The starting design is a 73-residue helical minibinder against shikimate kinase from Porphyromonas. All structures and binding effects here are computed, not measured, so they may be mistaken.

Target: MTPEDPRPIFLIGFSGVGKTTIGRHLAEMTGRTFVDTDAYIEKKYHSSITDMFACCGIDKFRKRETVILIELSQYKDLIIATGGGMPCTDNNIDIMKSRGTVVYLYNNMDSLTDRLEICKADRPLVAHLDKEGIRRYVEETLPKRELYYTQAHHTVDVSGMMTIEDEKRMAEHILSVLNTPKS

Starting binder: MKLLDLYKEFLKKLKAQAKKLSIKEIDKFYDDFLDEVIEFLKKGGPYDKKEFDQFPAVEDEYDRIVDEKFKKK

Folding the sequences together gives this model.
């Protein structure tokens, strides 16, 4: 079942929360096109995010994120999984909310720590940290980012999502939320 | 004014001053350019996809100019 509003659906949340896997399921269920903003940036600039941080620094990367956010926000029928920091930079959260529907995928700190440890290699801010360092990073970063994430139109708790069936169930739940009018 | 005009103007200014400026000053030019693009994009739209697709080519030319400056060092 496809939402009637053709504007983008933005999935936001901390790195490792499952935005990409849930986003792909949502795109399949709705017939929309899936875009991962990190992959989109890497394709456009022919460079990994890790190399961009090393070469140009985080500030320039965040500006590139804002440019591609504005581009993508004008297209229709997208499911957009954003990088974890994208909503937290400039007025990006306001752009997302004015140009589409924003869904925050919440995950608790313990689950985030565990998930980030498994997939840290592709995440330049945590790639060189051990598990205790990752926990400290999450404890220091998540509260600051929650100031932006909680501005989303919807919050969905995805804590404990482990299997493909969990991911599919979570995507079905999100779609139900998106298709329920808020007066 | 079009987004392509911003790209062309940046490259023109960069090429005119590249040999004179330090790498740190060239980095500032690029940083200021990104701010200008973002401000331009916030005020208008929708923009043609082809205009956005030109942005990486601008950055490739910037990189070439920076590399050429290092080579002549």
């Amino acid at each position: 079942m496809t939402p009637e509003d053709p504007r983008p659906i933005f999935l936001i949340g901390f790195s490792g929360v499952g935005k990409t896997t849930i986003g792909r399921h949502l795109a399949e269920m709705t017939g929309r096109t899936f875009v991962d903003t990190d992959a989109y940036i890497e394709k456009k600039y022919h460079s990994s995010i890790t190399d961009m941080f090393a070469c140009c620094g985080i500030d320039k990367f965040r500006k590139r994120e804002t440019v591609i956010l504005i581009e993508l926000s004008q297209y229709k029928d997208l499911i957009i999984a954003t990088g974890g920091g994208m909503p937290c930079t400039d007025n990006n959260i306001d752009i997302m909310k004015s140009r589409g529907t924003v869904v925050y995928l919440y995950n608790n700190m313990d689950s985030l720590t565990d998930r980030l440890e498994i997939c840290k290699a592709d995440r330049p801010l945590v790639a060189h940290l051990d598990k205790e360092g990752i926990r400290r990073y999450v404890e220091e970063t998540l509260p600051k980012r929650e100031l932006y994430y909680t501005q989303a139109h919807h919050t969905v708790d995805v804590s404990g999502m482990m299997t493909i069936e969990d991911e599919k169930r979570m995507a079905e739940h999100i779609l139900s939320v998106l298709n329920t009018p808020k007066s | 004014m079009k987004l392509l005009d911003l790209y062309k103007e940046f490259l023109k200014k960069l090429k005119a001053q590249a040999k004179k400026l330090s790498i740190k000053e060239i980095d500032k030019f690029y940083d200021d350019f990104l701010d200008e693009v973002i401000e331009f994009l916030k005020k208008g739209g929708p923009y043609d996809k082809k205009e956005f697709d030109q942005f990486p080519a601008v950055e490739d030319e910037y990189d070439r100019i920076v590399d050429e400056k290092f080579k002549k060092k």

The binder lays its second and third helices against a mostly helical patch. On helix 2, D27, D31 and D35 pair with the target's K60 and K63, while Y30, L34, I38 and L41 follow the target helix from K60 to I70. The connecting loop meets target Q74, and helix 3 reaches target K44, Y45, R64 and E71. Each trial modifies the parent sequence, meaning the best design so far.

## Trial 1: A57K

Should A57K be made, recognition of the target is predicted to improve. Neither side chain at this helix 3 position keeps a steady target contact. Nearby, binder P56 and E59 gain contacts with target Y45, but others disappear, so the contacts offer no clear explanation. K57 joins the parent sequence.

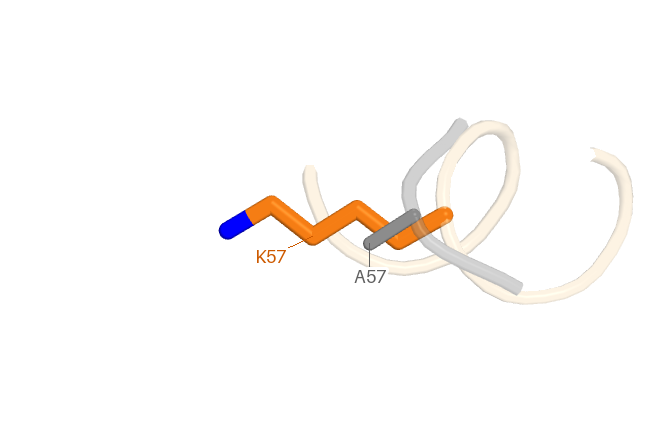
A57K, with the old side chain gray and the new one orange; target residues, otherwise blue, are too distant to be drawn. Here and below, any dashes link polar atoms that lie close in one sampled model; the description keeps to bonds found in a majority of the models.

## Trial 2: P46Y and F52L

The P46Y/F52L variant is predicted to bind far less strongly. Loop residue P46 rests against target Q74, and F52 on helix 3 covers target V67 and E71. With both swapped, the binder cannot be placed reliably. Leucine may fill less of the space than the ring does, though this trial cannot separate the swaps.

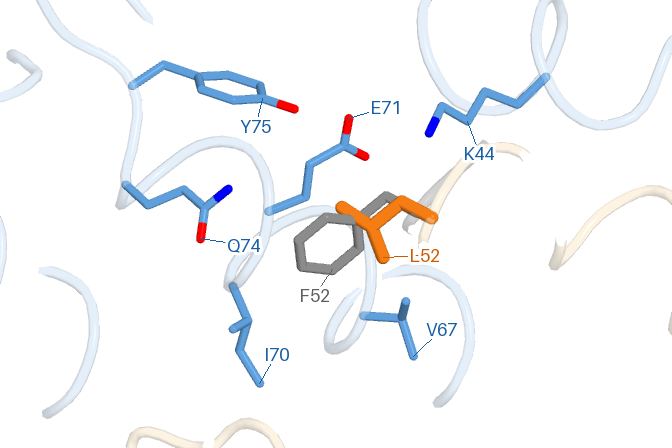
F52L, overlaid on the parent's pose, with target K44, V67, I70, E71, Q74 and Y75.

## Trial 3: Y30D, L34D and Y47T

Once Y30D, L34D and Y47T are introduced, the predicted interaction weakens sharply. In the parent sequence, Y30 and L34 lean on target K60 and K63, and Y47 has a backbone hydrogen bond with target Q74. No dependable pose remains. Aspartate complements lysine's charge, but may be a poor partner for its greasy stem.

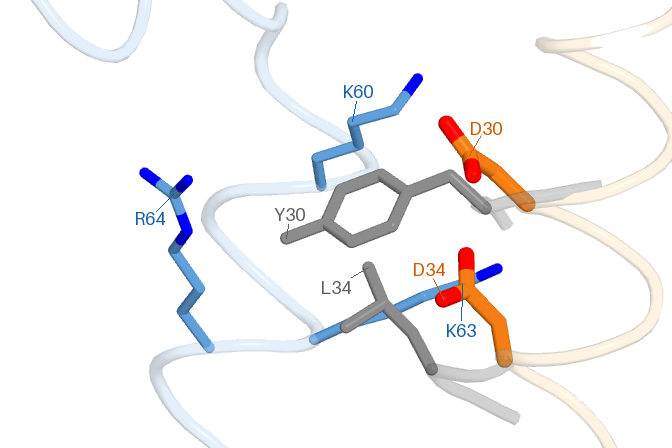
L34D and Y30D, overlaid on the parent's pose, with target K60, K63 and R64.

## Trial 4: I38F and L41Y

In the model, I38F and L41Y render the binder much less sticky toward the target. On helix 2, I38 sits against target K63 and T66, and L41 against target V67 and I70. The variant finds no convincing fit, perhaps because this stretch lacks room for two rings.

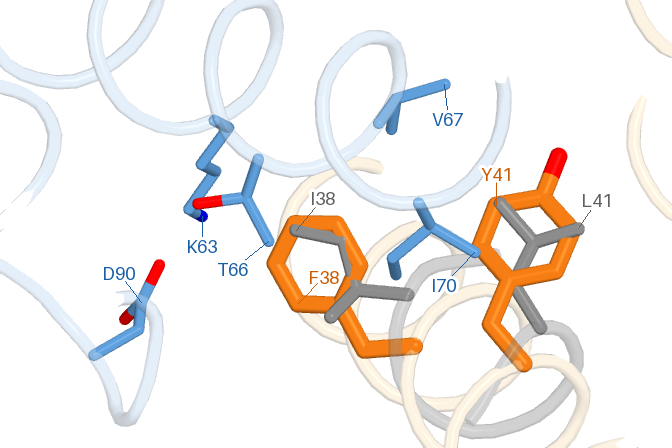
I38F and L41Y with target K63, T66, V67, I70 and D90.

## Trial 5: I38L and E59F

Should I38L and E59F be made, recognition is expected to deteriorate severely, leaving the pose uncertain. Binder E59 has a hydrogen bond to target Y45 and a salt bridge to target R64, neither possible for phenylalanine. Leucine also changes the branching against target K63 and T66. Either swap could be responsible.

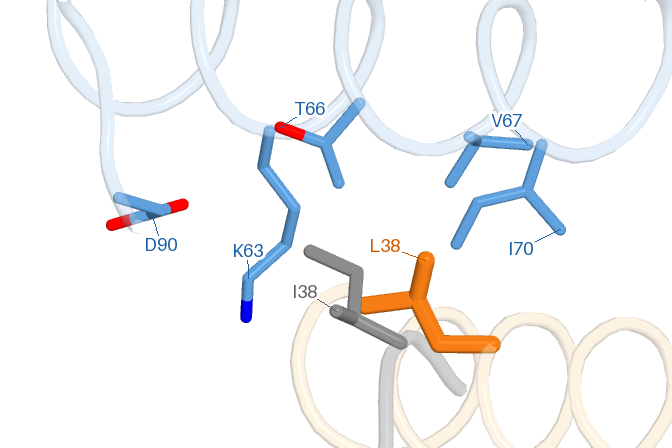
I38L with target K63, T66, V67, I70 and D90.

## Trial 6: D27N and L34N

The D27N/L34N variant is expected to bind much more weakly. D27 gives up its salt bridge to target K60, and L34 its packing against target K63. The binder shifts, with both asparagines hydrogen bonding to target Y45, and binder K42 loses its bridge to target D90. The new hydrogen bonds apparently cannot replace the original seating.

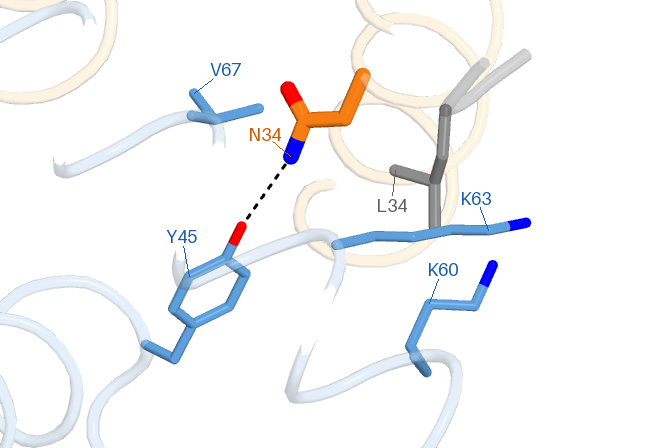
L34N with target Y45, K60, K63 and V67.

## Trial 7: K42R and E59A

Once K42R and E59A are introduced, the modelled interaction strengthens. At the end of helix 2, arginine keeps lysine's salt bridge to target D90 and hydrogen bond to target N91. A59 still touches target Y45 but loses glutamate's polar links, while binder F52 gains target I70. Arginine's broad charged group may suit that loop, but the contacts do not settle which swap helps. Both enter the parent sequence.

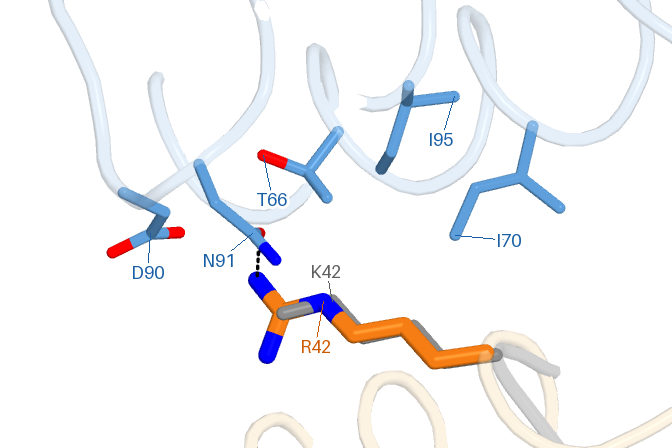
K42R with target T66, I70, D90, N91 and I95.

## Trial 8: P56Y

As modelled, P56Y leaves the binder about as sticky as before. The tyrosine on helix 3 keeps proline's contacts with target K44 and Y45, reaches target I68 and E71, and hydrogen bonds to the latter. Binder D53 meanwhile loses a salt bridge to target K44, which may offset the gains. The swap is not kept.

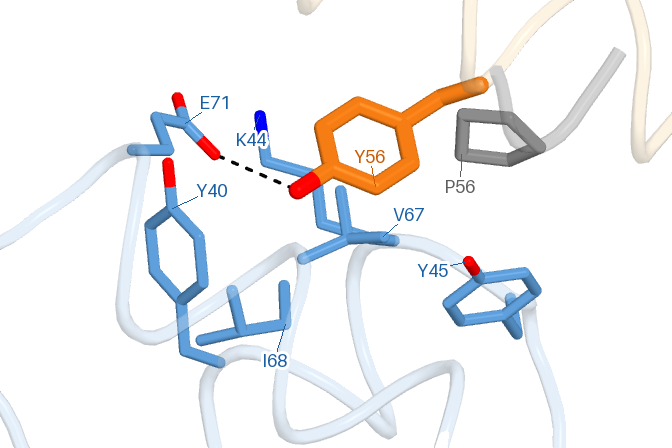
P56Y with target Y40, K44, Y45, V67, I68 and E71.

## Trial 9: D27H, F52H and P56A

Should D27H, F52H and P56A be made, predicted recognition will fall steeply. These swaps disturb D27's bridge to target K60, F52's cover over target V67, I70 and E71, and P56's seat on target K44 and Y45. No trustworthy pose emerges. Polar histidine beside valine and isoleucine is one plausible cause among several.

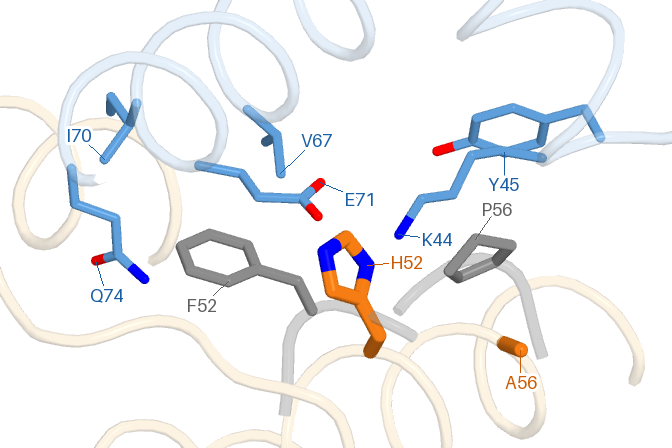
F52H and P56A, overlaid on the parent's pose, with target K44, Y45, V67, I70, E71 and Q74.

## Trial 10: Y30E

The Y30E variant is predicted to bind far less strongly. Like tyrosine, glutamate lies against target K60, and it adds salt bridges to target K60 and R64. However, the binder moves, and its I38 slides from target K63 and T66 to V67. The ring seems to seat helix 2 in a way that complementary charge cannot.

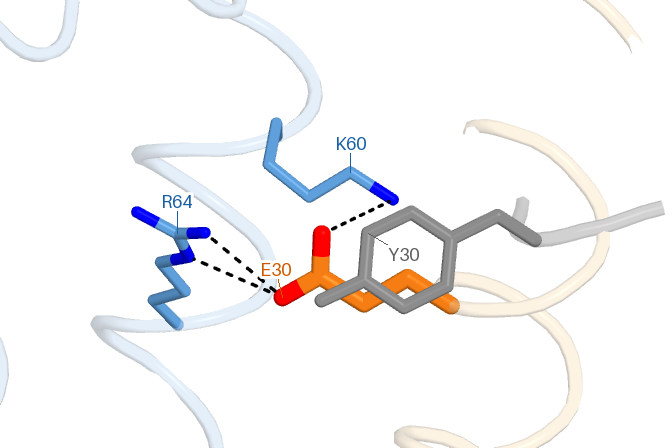
Y30E with target K60 and R64.

## Trial 11: Y30N

Once Y30N is introduced, the computed interaction weakens greatly. With a small amide replacing the ring against target K60, the binder has no reliable placement. Since neutral and acidic replacements both do badly, lost aromatic packing is the likelier common cause.

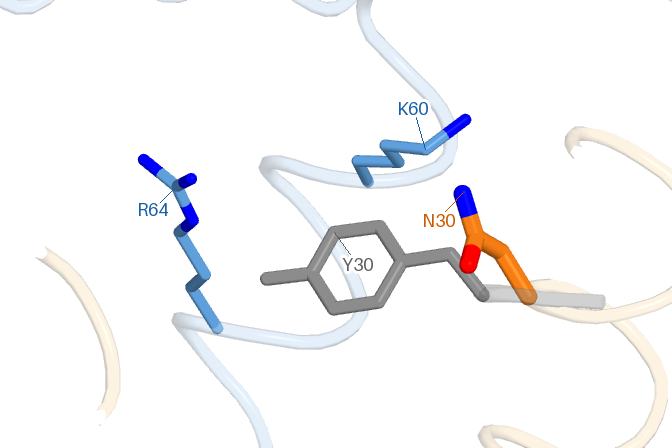
Y30N, overlaid on the parent's pose, with target K60 and R64.

## Trial 12: D27S and Y30N

In the prediction, D27S and Y30N render the binder far less sticky. Target K60 loses both its acidic partner and its neighbouring ring, and the pose is unresolved. Y30N alone already does comparable damage, so this says little about serine.

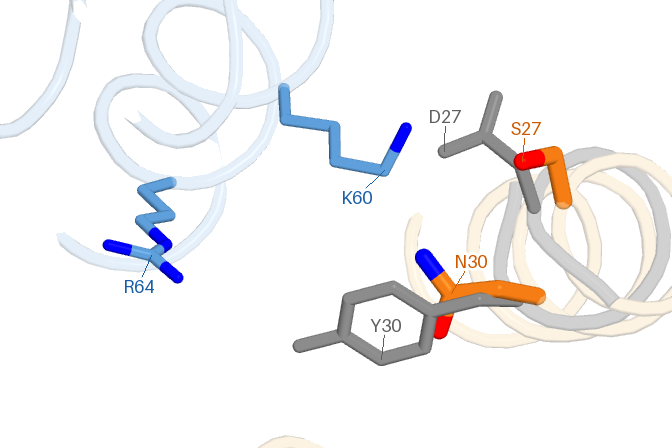
Y30N and D27S, overlaid on the parent's pose, with target K60 and R64.

## Trial 13: P46Y

Should P46Y be made alone, recognition is expected to continue essentially unaltered. Proline touches target Q74, whereas tyrosine finds no lasting partner, so that contact looks dispensable. This points toward F52L as the trouble in trial 2. The parent sequence keeps proline.

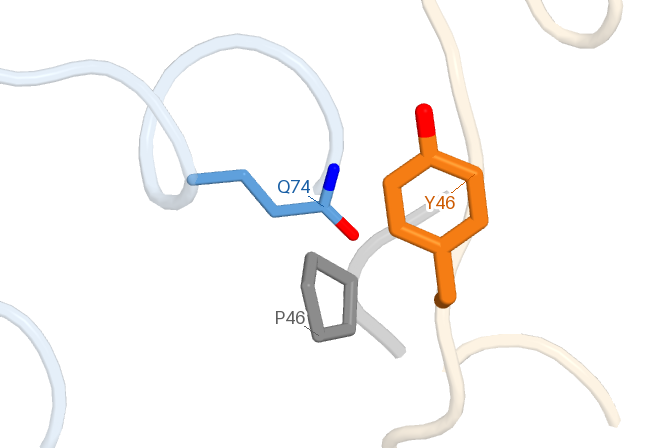
P46Y with target Q74.

## Trial 14: P46Y, P56Y and A59E

The P46Y/P56Y/A59E variant is predicted to bind more strongly. Y46 takes over proline's contact with target Q74, and Y56 again extends from target K44 and Y45 to I68 and E71. E59 restores the hydrogen bond to target Y45 and salt bridge to target R64 that alanine lacks. Binder Y30 also gains a hydrogen bond to that arginine.

Each tyrosine is roughly neutral alone, so the gain may come from glutamate or from the combination. All three join the parent sequence.

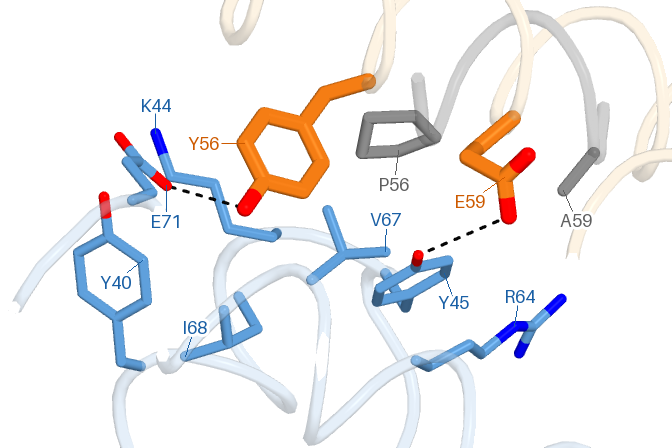
P56Y and A59E with target Y40, K44, Y45, R64, V67, I68 and E71.

## Trial 15: D31W and G45W

Once D31W and G45W are introduced, the predicted interaction weakens. Binder position 31 trades a salt bridge with target K63 for packing against target D59, K60 and K63. In the loop, G45 only grazes target R99, and W45 merely brushes target Q74. Binder D60 also loses its hydrogen bond to target H46. The added bulk may not repay the lost polar links, and neither swap is kept.

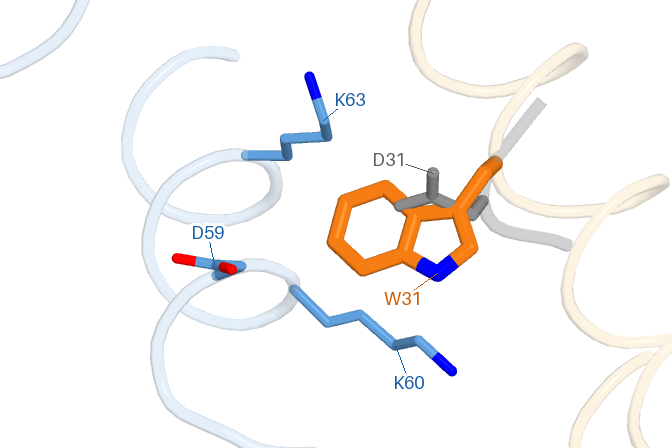
D31W with target D59, K60 and K63.

## What this target wants

The best design comes from trial 14 and is predicted to bind far better than the start. Its net changes are K42R, P46Y, P56Y and A57K.

Final binder: MKLLDLYKEFLKKLKAQAKKLSIKEIDKFYDDFLDEVIEFLRKGGYYDKKEFDQFYKVEDEYDRIVDEKFKKK

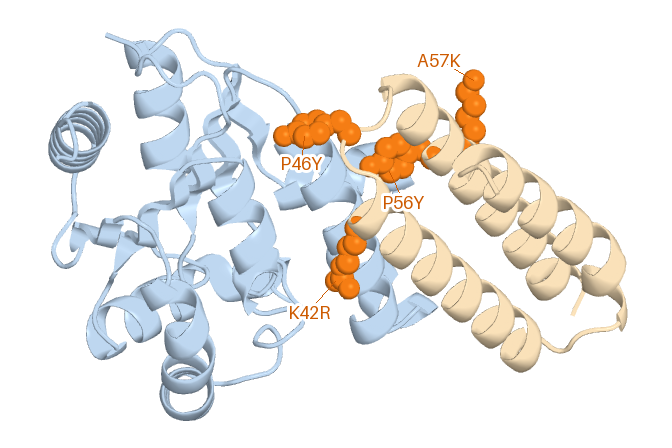
The final complex, with the target pale blue, the binder pale orange and side chains that differ from the start as orange spheres.

The predictions favor a hydrophobic strip along the target helix from K60 to E71: tyrosine at binder position 30, aliphatic side chains at 34, 38 and 41, and phenylalanine at 52. The evidence is firmest for Y30, since the others are only swapped in combination.

Around that strip, the predictions favor acids at binder positions 27, 31, 35, 59 and 63 facing target K60, K63 and R64, and a positive residue at 42 facing target D90. Binder K57 is predicted to help without steady contact, while Y46 and Y56 appear in an improvement only alongside E59. The modelled results argue against small polar or acidic replacements in the strip, paired rings at 38 and 41, and paired tryptophans at 31 and 45.